# Side-chain replacements in an antibody Fv directed at a RelE/ParE family toxin

The target is a type II toxin-antitoxin system RelE/ParE family toxin from Pseudonocardiales.

Target sequence: MTYKIEVDPEARDQIRGLPPALLNALGEVMSMLELTPWHGAPFVAANPDGSVRQIVFGHGGTTVVVYMILEHQLRVDVLKVMWVG

Starting Fv, numbered sequentially along each chain: VH: QVQLVQSGAEVKKPGSSVKVSCKASGGSSKFIPISWVRQAPGQGLEWMGWIWLFVGITNYAQKFQGRVIITADESSNTAYMELNSLKSEDTAVYYCAKQSSYRDSSFGFDGPSALDIWGQGTMVTVSS VL: DIVLTQTPLSLPVSLGDQASISCRSSQSLLDSNGNTYLHWYLQKPGQSPKLLIYKVSKRESGVPDRFSGSGSGTDFTLKISRVEAEDLGVYFCSQTNDDLSTTFGAGTKLELK

The predicted pose of the binder on its target:
């Protein structure tokens, strides 16, 4: 079972601003989102089953992908990609 | 396993353009950076640029800036390299190659790495 | 810009010999995270290049243990403990920059005497 990845315009712009070295890592995150998007942590800790999730990656945990799982549509919408460099 | 299959050999006249395709299949191939590397007969390897197929982000070697255009068709997982204003010194085998990712931290991912899978090469001959 | 200088450019050997190929970088390849993205490729006649060693010393899957890589900073070495016929060809060192751009050495041709 695979999820279709959609990337919001804001997140696309944020990806273009990333250091290129992080693109391999982001590619692996995207591959994981296609297969097991529920593996990400809840965006709101008090809502552990919430559909808005996050994954931290990059050296030193400097990059965060925030996404929403649309389970009924087998779709993941990538909302933000934030680099705190 | 990712595989890269390139379009066939081409013979071109000086001043024309060539567009070589590189189709990626297997694994999560659309989320990988693809580099283009050329090799003139009897010469070494020369990196031309890369593309990240999914969003179409590119980076070009300075030598080829303004002459090379690297594009992607995400739906077919295909990268294209177009080289304009061909000269005889552009006669070469053109390769596409995949960046690898090697995990080395708790975040599961590593930064820049090697070109681990290569296409079969496309011979482009520029002659008058 | 980083320049990789390989020596020798041609290395004649007999089968069973030990072979050693040098790659020298114009500047240190040690990054702030302790990584060095220096790689070795073999191109056999008529074939595409094939990755042998990545990140200085790590063997790619399927590469025999007679191949070993070493070095740090600016000086790197590829060694073949016992050359076999299938090892003949051109060896390239390569490095990957933070922007994923790539530099290749000029190559070392390993050939029979």

All structures and binding effects described here come from computation rather than measurement.

## Heavy-chain K30R and F107G

Relative to the starting design, K30R with F107G makes the Fv an equivalent predicted binder. In CDR-H1, Lys30 forms a salt bridge with target Glu34, whereas arginine only grazes Ile5. In CDR-H3, glycine gives up the faint contact of Phe107 around target Val56. Neither interaction appears essential, and the starting design remains the current lead.

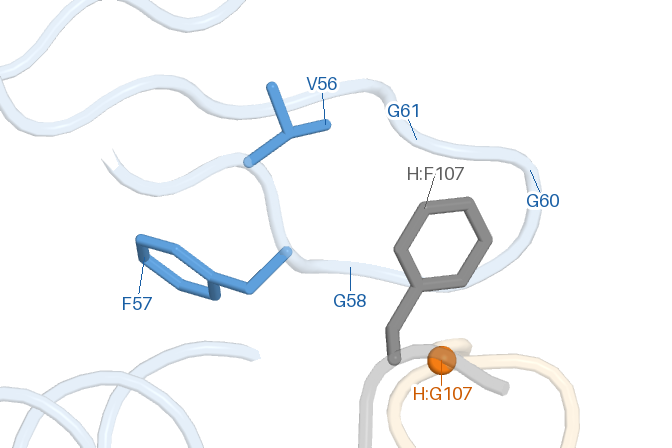
Heavy-chain F107G beside target Val56, Phe57 and Gly58, with old side chains in gray, new ones in orange and target residues in blue. These views use one predicted model apiece and draw its polar contacts as dashes; a bond that most other predictions lack is treated as absent in the text.

## Heavy-chain K30H and I57V

The K30H/I57V variant's affinity is estimated to be close to that of the current lead, which stays. Histidine, mostly uncharged, reduces the bridge with target Glu34 to a slight touch. In CDR-H2, the shorter Val57 keeps target Leu23 but loses Ile15 and Arg16. New packing elsewhere, including heavy-chain Phe54 against target Arg12, may compensate.

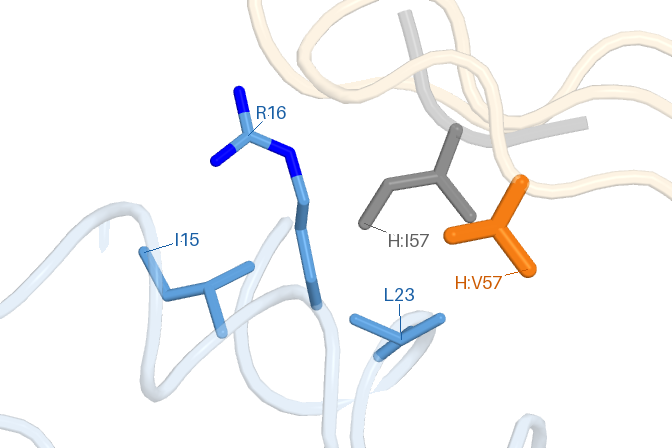
Heavy-chain I57V with target Ile15, Arg16 and Leu23.

## Heavy-chain F31D and light-chain D98S

With F31D and D98S, the predicted interaction is severely undermined, and both are discarded. In the current lead, heavy-chain Phe31 lies against target Gly27, Met30, Ser31 and Glu34, while light-chain Asp98 shares a backbone hydrogen bond with target Ala21. The variant cannot be placed reliably. Putting a carboxylate near Met30 and Glu34 is plausibly costly, although D98S may contribute.

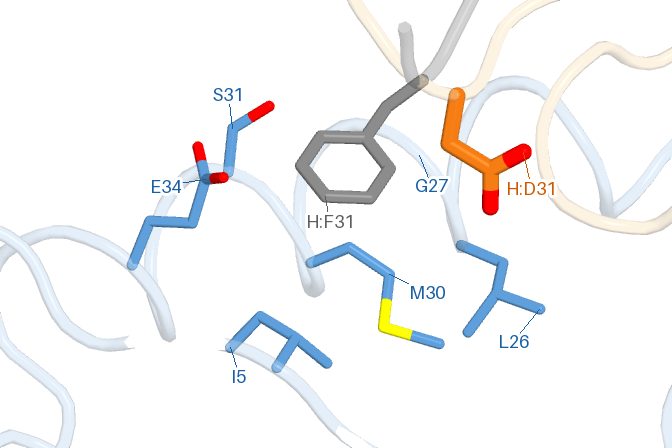
Heavy-chain F31D, overlaid on the earlier pose, with target Gly27, Met30, Ser31 and Glu34.

## Heavy-chain R103E and S113N

Compared with the current lead, R103E and S113N give an equally good predicted binder and are not retained. Charge reversal at CDR-H3 position 103 removes a salt bridge with target Glu28. Asn113 hydrogen-bonds to target Asn24, which serine only brushes, so gain and loss may cancel.

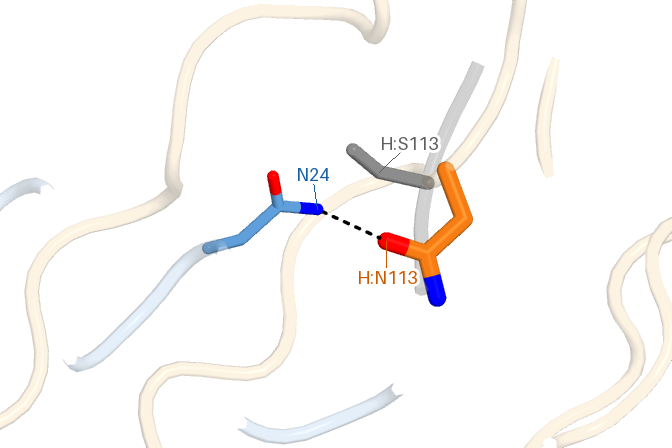
Heavy-chain S113N with target Asn24.

## Heavy-chain P33I

The P33I variant's affinity is estimated to be far higher than that of the current lead, which it replaces. Pro33 of CDR-H1 scarcely reaches target Asn24, whereas isoleucine packs against Leu23. Its branched hydrocarbon probably completes the nonpolar cluster that heavy-chain Trp50, Trp52 and Ile57 form around this helical leucine.

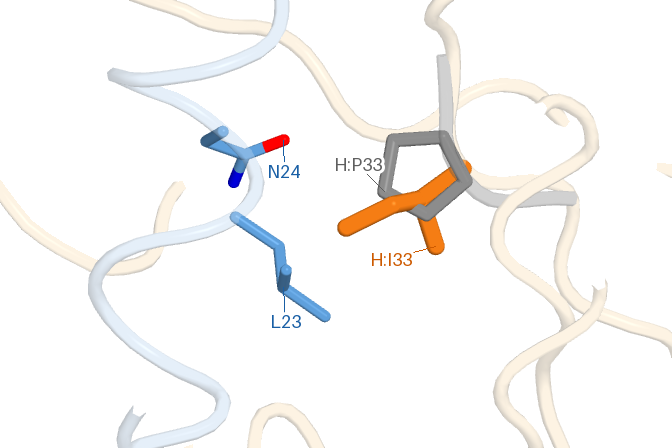
Heavy-chain P33I with target Leu23 and Asn24.

## Heavy-chain F31L and I33Y

Owing to F31L and I33Y, the modelled interaction is greatly weakened, and the current lead stands. No dependable structure emerges. Leucine lacks the flat ring that covers target Gly27 and Met30, and tyrosine may be too bulky beside target Leu23; either could be responsible.

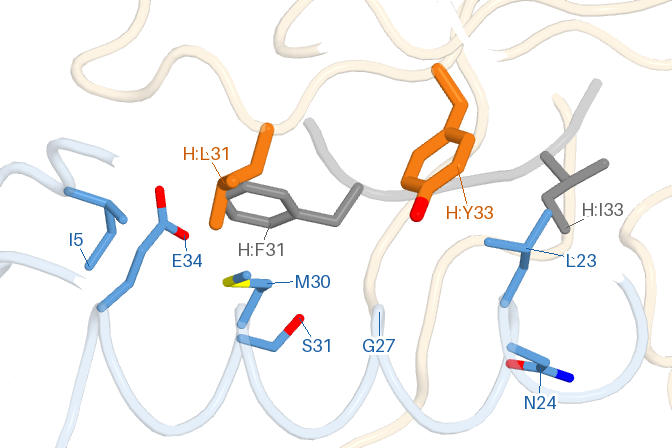
Heavy-chain F31L and I33Y with target Leu23, Asn24, Gly27 and Met30.

## Heavy-chain F31I and V55Y

Against the current lead, F31I with V55Y makes a much poorer predicted binder, and neither is kept. The ring over target Met30 is again removed, while a large aromatic replaces CDR-H2 Val55, which has a backbone hydrogen bond to target Arg16. The binding geometry becomes uncertain, so the effects cannot be separated.

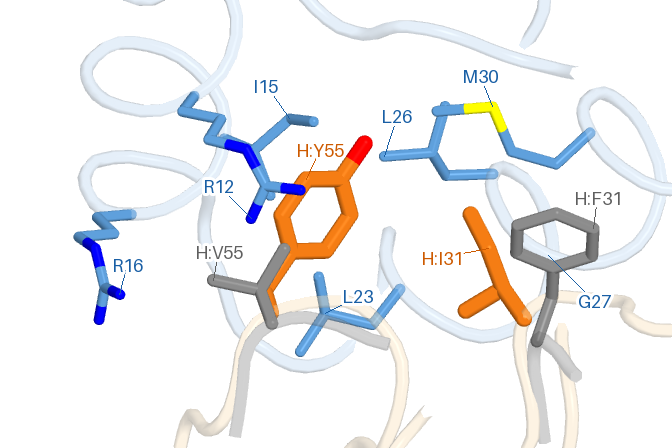
Heavy-chain F31I and V55Y, overlaid on the earlier pose, with target Arg12, Arg16, Gly27 and Met30.

## Heavy-chain F31I and light-chain L100R

The F31I/L100R variant's estimated affinity falls far below that of the current lead, which is kept. Light-chain Leu100 in CDR-L3 covers target Pro20 and Ala21, a nonpolar surface ill suited to arginine. The variant has no trustworthy placement. Repeated losses implicate heavy-chain Phe31, though it is never replaced alone.

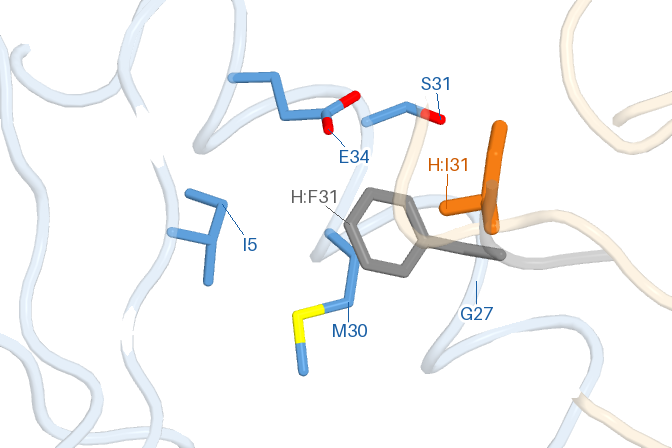
Heavy-chain F31I with target Gly27, Met30, Ser31 and Glu34.

## Heavy-chain V55Y and F109V

With V55Y and F109V, the predicted interaction is badly undermined, and the pair is dropped. The complex cannot be modelled confidently even with heavy-chain Phe31 intact. Tyrosine may crowd the target helix near Arg16, while valine may fall short of target Ala25, on which Phe109 of CDR-H3 rests.

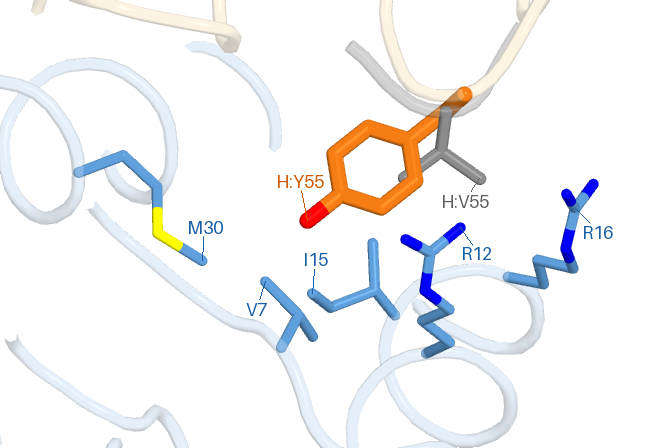
Heavy-chain V55Y with target Arg12, Ile15 and Arg16.

## Heavy-chain R103G and light-chain D99L

Relative to the current lead, R103G and D99L yield an equivalent predicted binder and are not carried forward. Heavy-chain Arg103 has no persistent target contact in this lead, so glycine sacrifices little. Light-chain Leu99 packs against target Pro20, which aspartate only skims, without evident benefit.

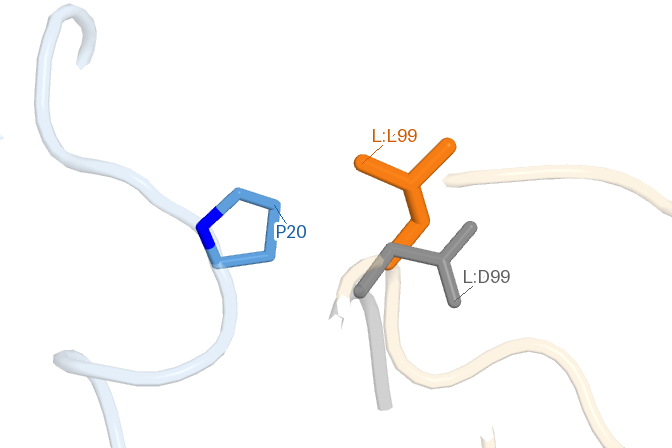
Light-chain D99L with target Pro20.

## Heavy-chain V55L and G108Y

The V55L/G108Y variant's affinity is estimated to exceed that of the current lead, and it becomes the new lead. Position 55 trades its backbone hydrogen bond to target Arg16 for packing against Arg12 and Ile15, probably through leucine's longer reach. CDR-H3 position 108 makes no stable contact before or after. The contacts point toward Leu55, but its effect is not isolated.

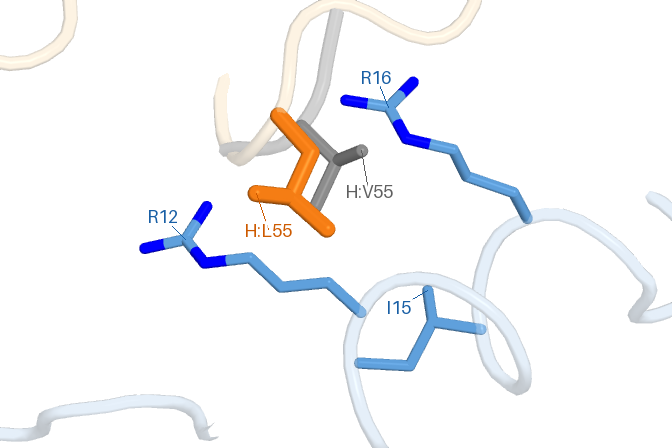
Heavy-chain V55L with target Arg12, Ile15 and Arg16.

## Heavy-chain I33V and Q99L

After I33V and Q99L, the modelled interaction is essentially undisturbed, and the current lead stays. The smaller Val33 loses target Leu23 and hardly meets Asn24. In CDR-H3, Leu99 packs against that asparagine more closely than glutamine does, perhaps offsetting the loss.

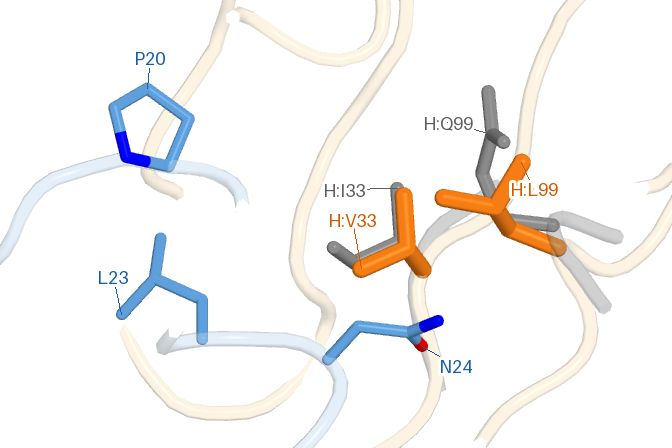
Heavy-chain I33V and Q99L with target Pro20, Leu23 and Asn24.

## Heavy-chain L55I

Compared with the current lead, L55I makes an equally good predicted binder and is not adopted. Both isomers pack against target Arg12 and Ile15, suggesting that aliphatic bulk matters more here than the position of the branch.

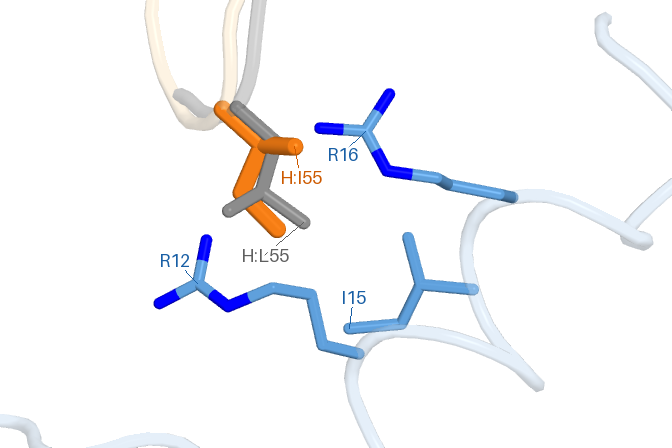
Heavy-chain L55I with target Arg12, Ile15 and Arg16.

## Heavy-chain W52F and Q99L

The W52F/Q99L variant's estimated affinity is higher than that of the current lead, and both replacements are kept. Trp52 of CDR-H2 contacts target Ile15, Leu23 and Leu26, but phenylalanine retains only Leu23; position 99 stays marginal to target Asn24. These contacts do not explain the gain. The smaller ring may let the loops resettle, since heavy-chain Phe54, Tyr108 and Phe109 gain packing on target Arg12, His59 and Val29, respectively, although other contacts are lost.

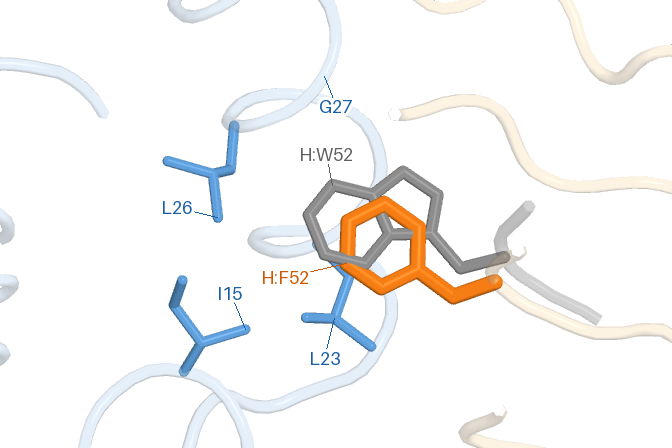
Heavy-chain W52F with target Ile15, Leu23 and Leu26.

## Heavy-chain L55D and light-chain N33T

Owing to L55D and N33T, the predicted interaction is undermined, and both are set aside. Heavy-chain Asp55 forms salt bridges with target Arg12 and Arg16 but surrenders leucine's packing, including that on Ile15. In CDR-L1, Thr33 still touches target His59 without asparagine's hydrogen bond. Exposed ion pairs may not repay the lost nonpolar burial, though both replacements could contribute.

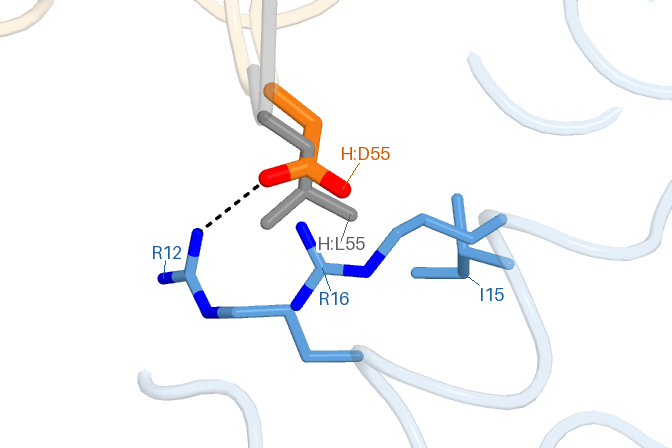
Heavy-chain L55D with target Arg12, Ile15 and Arg16.

## Heavy-chain Y108L

Relative to the current lead, Y108L leaves the Fv an equivalent predicted binder, so tyrosine stays. Tyr108 now lies along the target from Phe57 to Gly61, whereas leucine merely grazes Val56 and Phe57. This extensive ring contact apparently adds little.

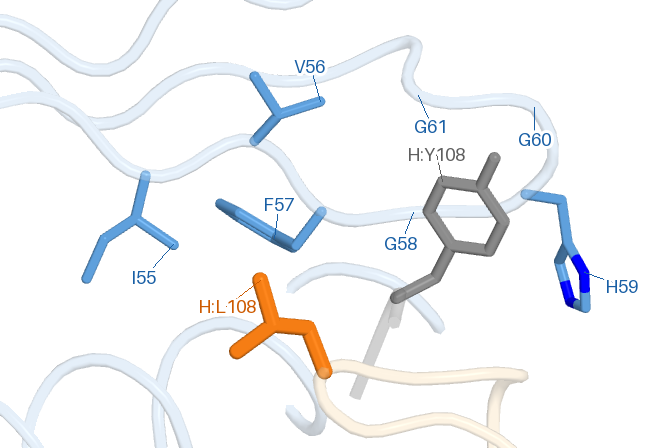
Heavy-chain Y108L with target residues from Val56 to Gly61.

## Heavy-chain Y102R and light-chain N33D

The Y102R/N33D variant's affinity is estimated to be close to that of the current lead, which is retained. Heavy-chain position 102 engages the target with neither side chain. Light-chain Asp33 keeps the packing on target His59 but loses the hydrogen bond. That bond therefore seems dispensable, which shifts suspicion for the earlier loss toward heavy-chain L55D.

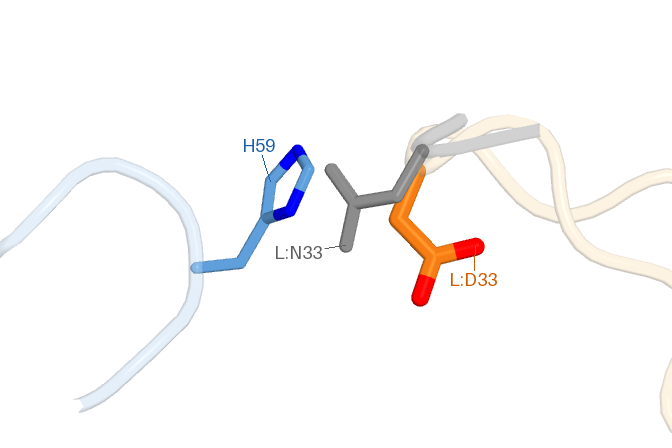
Light-chain N33D with target His59.

## Heavy-chain I57L

With I57L, the modelled interaction is undisturbed, and the current lead is unchanged. Leucine packs against target Arg16 and Leu23 as isoleucine does, consistent with a site that accepts several aliphatic shapes.

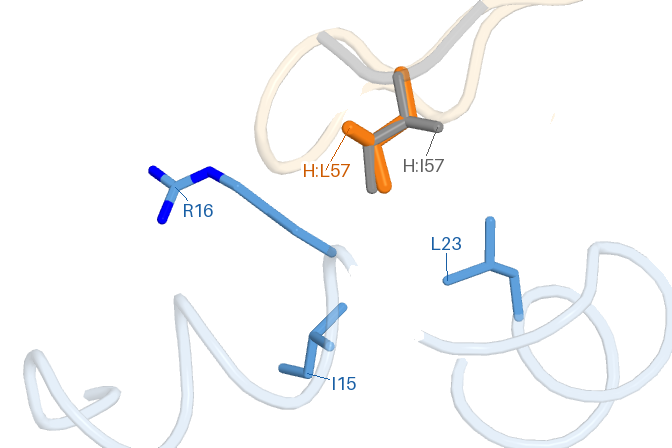
Heavy-chain I57L with target Ile15, Arg16 and Leu23.

## The final design and the target's preferences

The best design carries heavy-chain P33I, W52F, V55L, Q99L and G108Y. It is predicted to bind far better than the starting Fv, with a confidently modelled interface.

Final sequence: VH: QVQLVQSGAEVKKPGSSVKVSCKASGGSSKFIIISWVRQAPGQGLEWMGWIFLFLGITNYAQKFQGRVIITADESSNTAYMELNSLKSEDTAVYYCAKLSSYRDSSFYFDGPSALDIWGQGTMVTVSS VL: DIVLTQTPLSLPVSLGDQASISCRSSQSLLDSNGNTYLHWYLQKPGQSPKLLIYKVSKRESGVPDRFSGSGSGTDFTLKISRVEAEDLGVYFCSQTNDDLSTTFGAGTKLELK

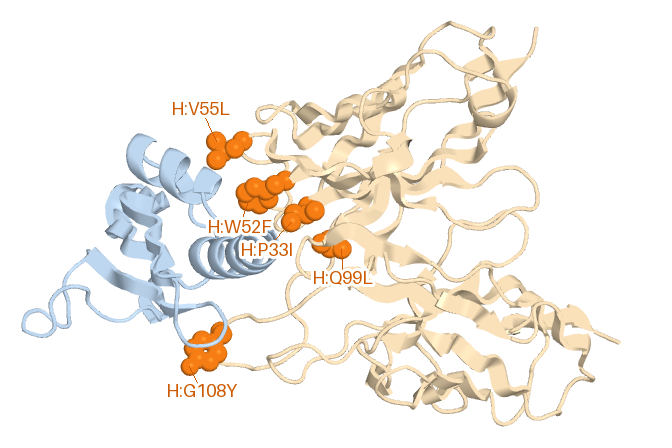
The final complex, with the target in pale blue, the binder in pale orange and side chains that differ from the start as orange spheres.

The predictions favor nonpolar coverage of the target's helices. Target Leu23 is central, surrounded by heavy-chain Ile33, Trp50, Phe52 and Ile57, and Ile33 provides the clearest single gain. Target Arg12, Ile15 and Arg16 suit leucine or isoleucine at heavy-chain position 55. Heavy-chain Phe31, which finally rests on target Ile5, Val7 and Met30, is best preserved, as is light-chain Leu100 over target Pro20 and Ala21, although the evidence for both comes from paired replacements.

The salt bridges to target Glu28 and Glu34 and the contacts with the His59 loop appear more negotiable. The predictions discourage removing the ring at heavy-chain position 31, placing tyrosine at 33 or 55, and substituting charge for nonpolar packing, even opposite the target's arginines.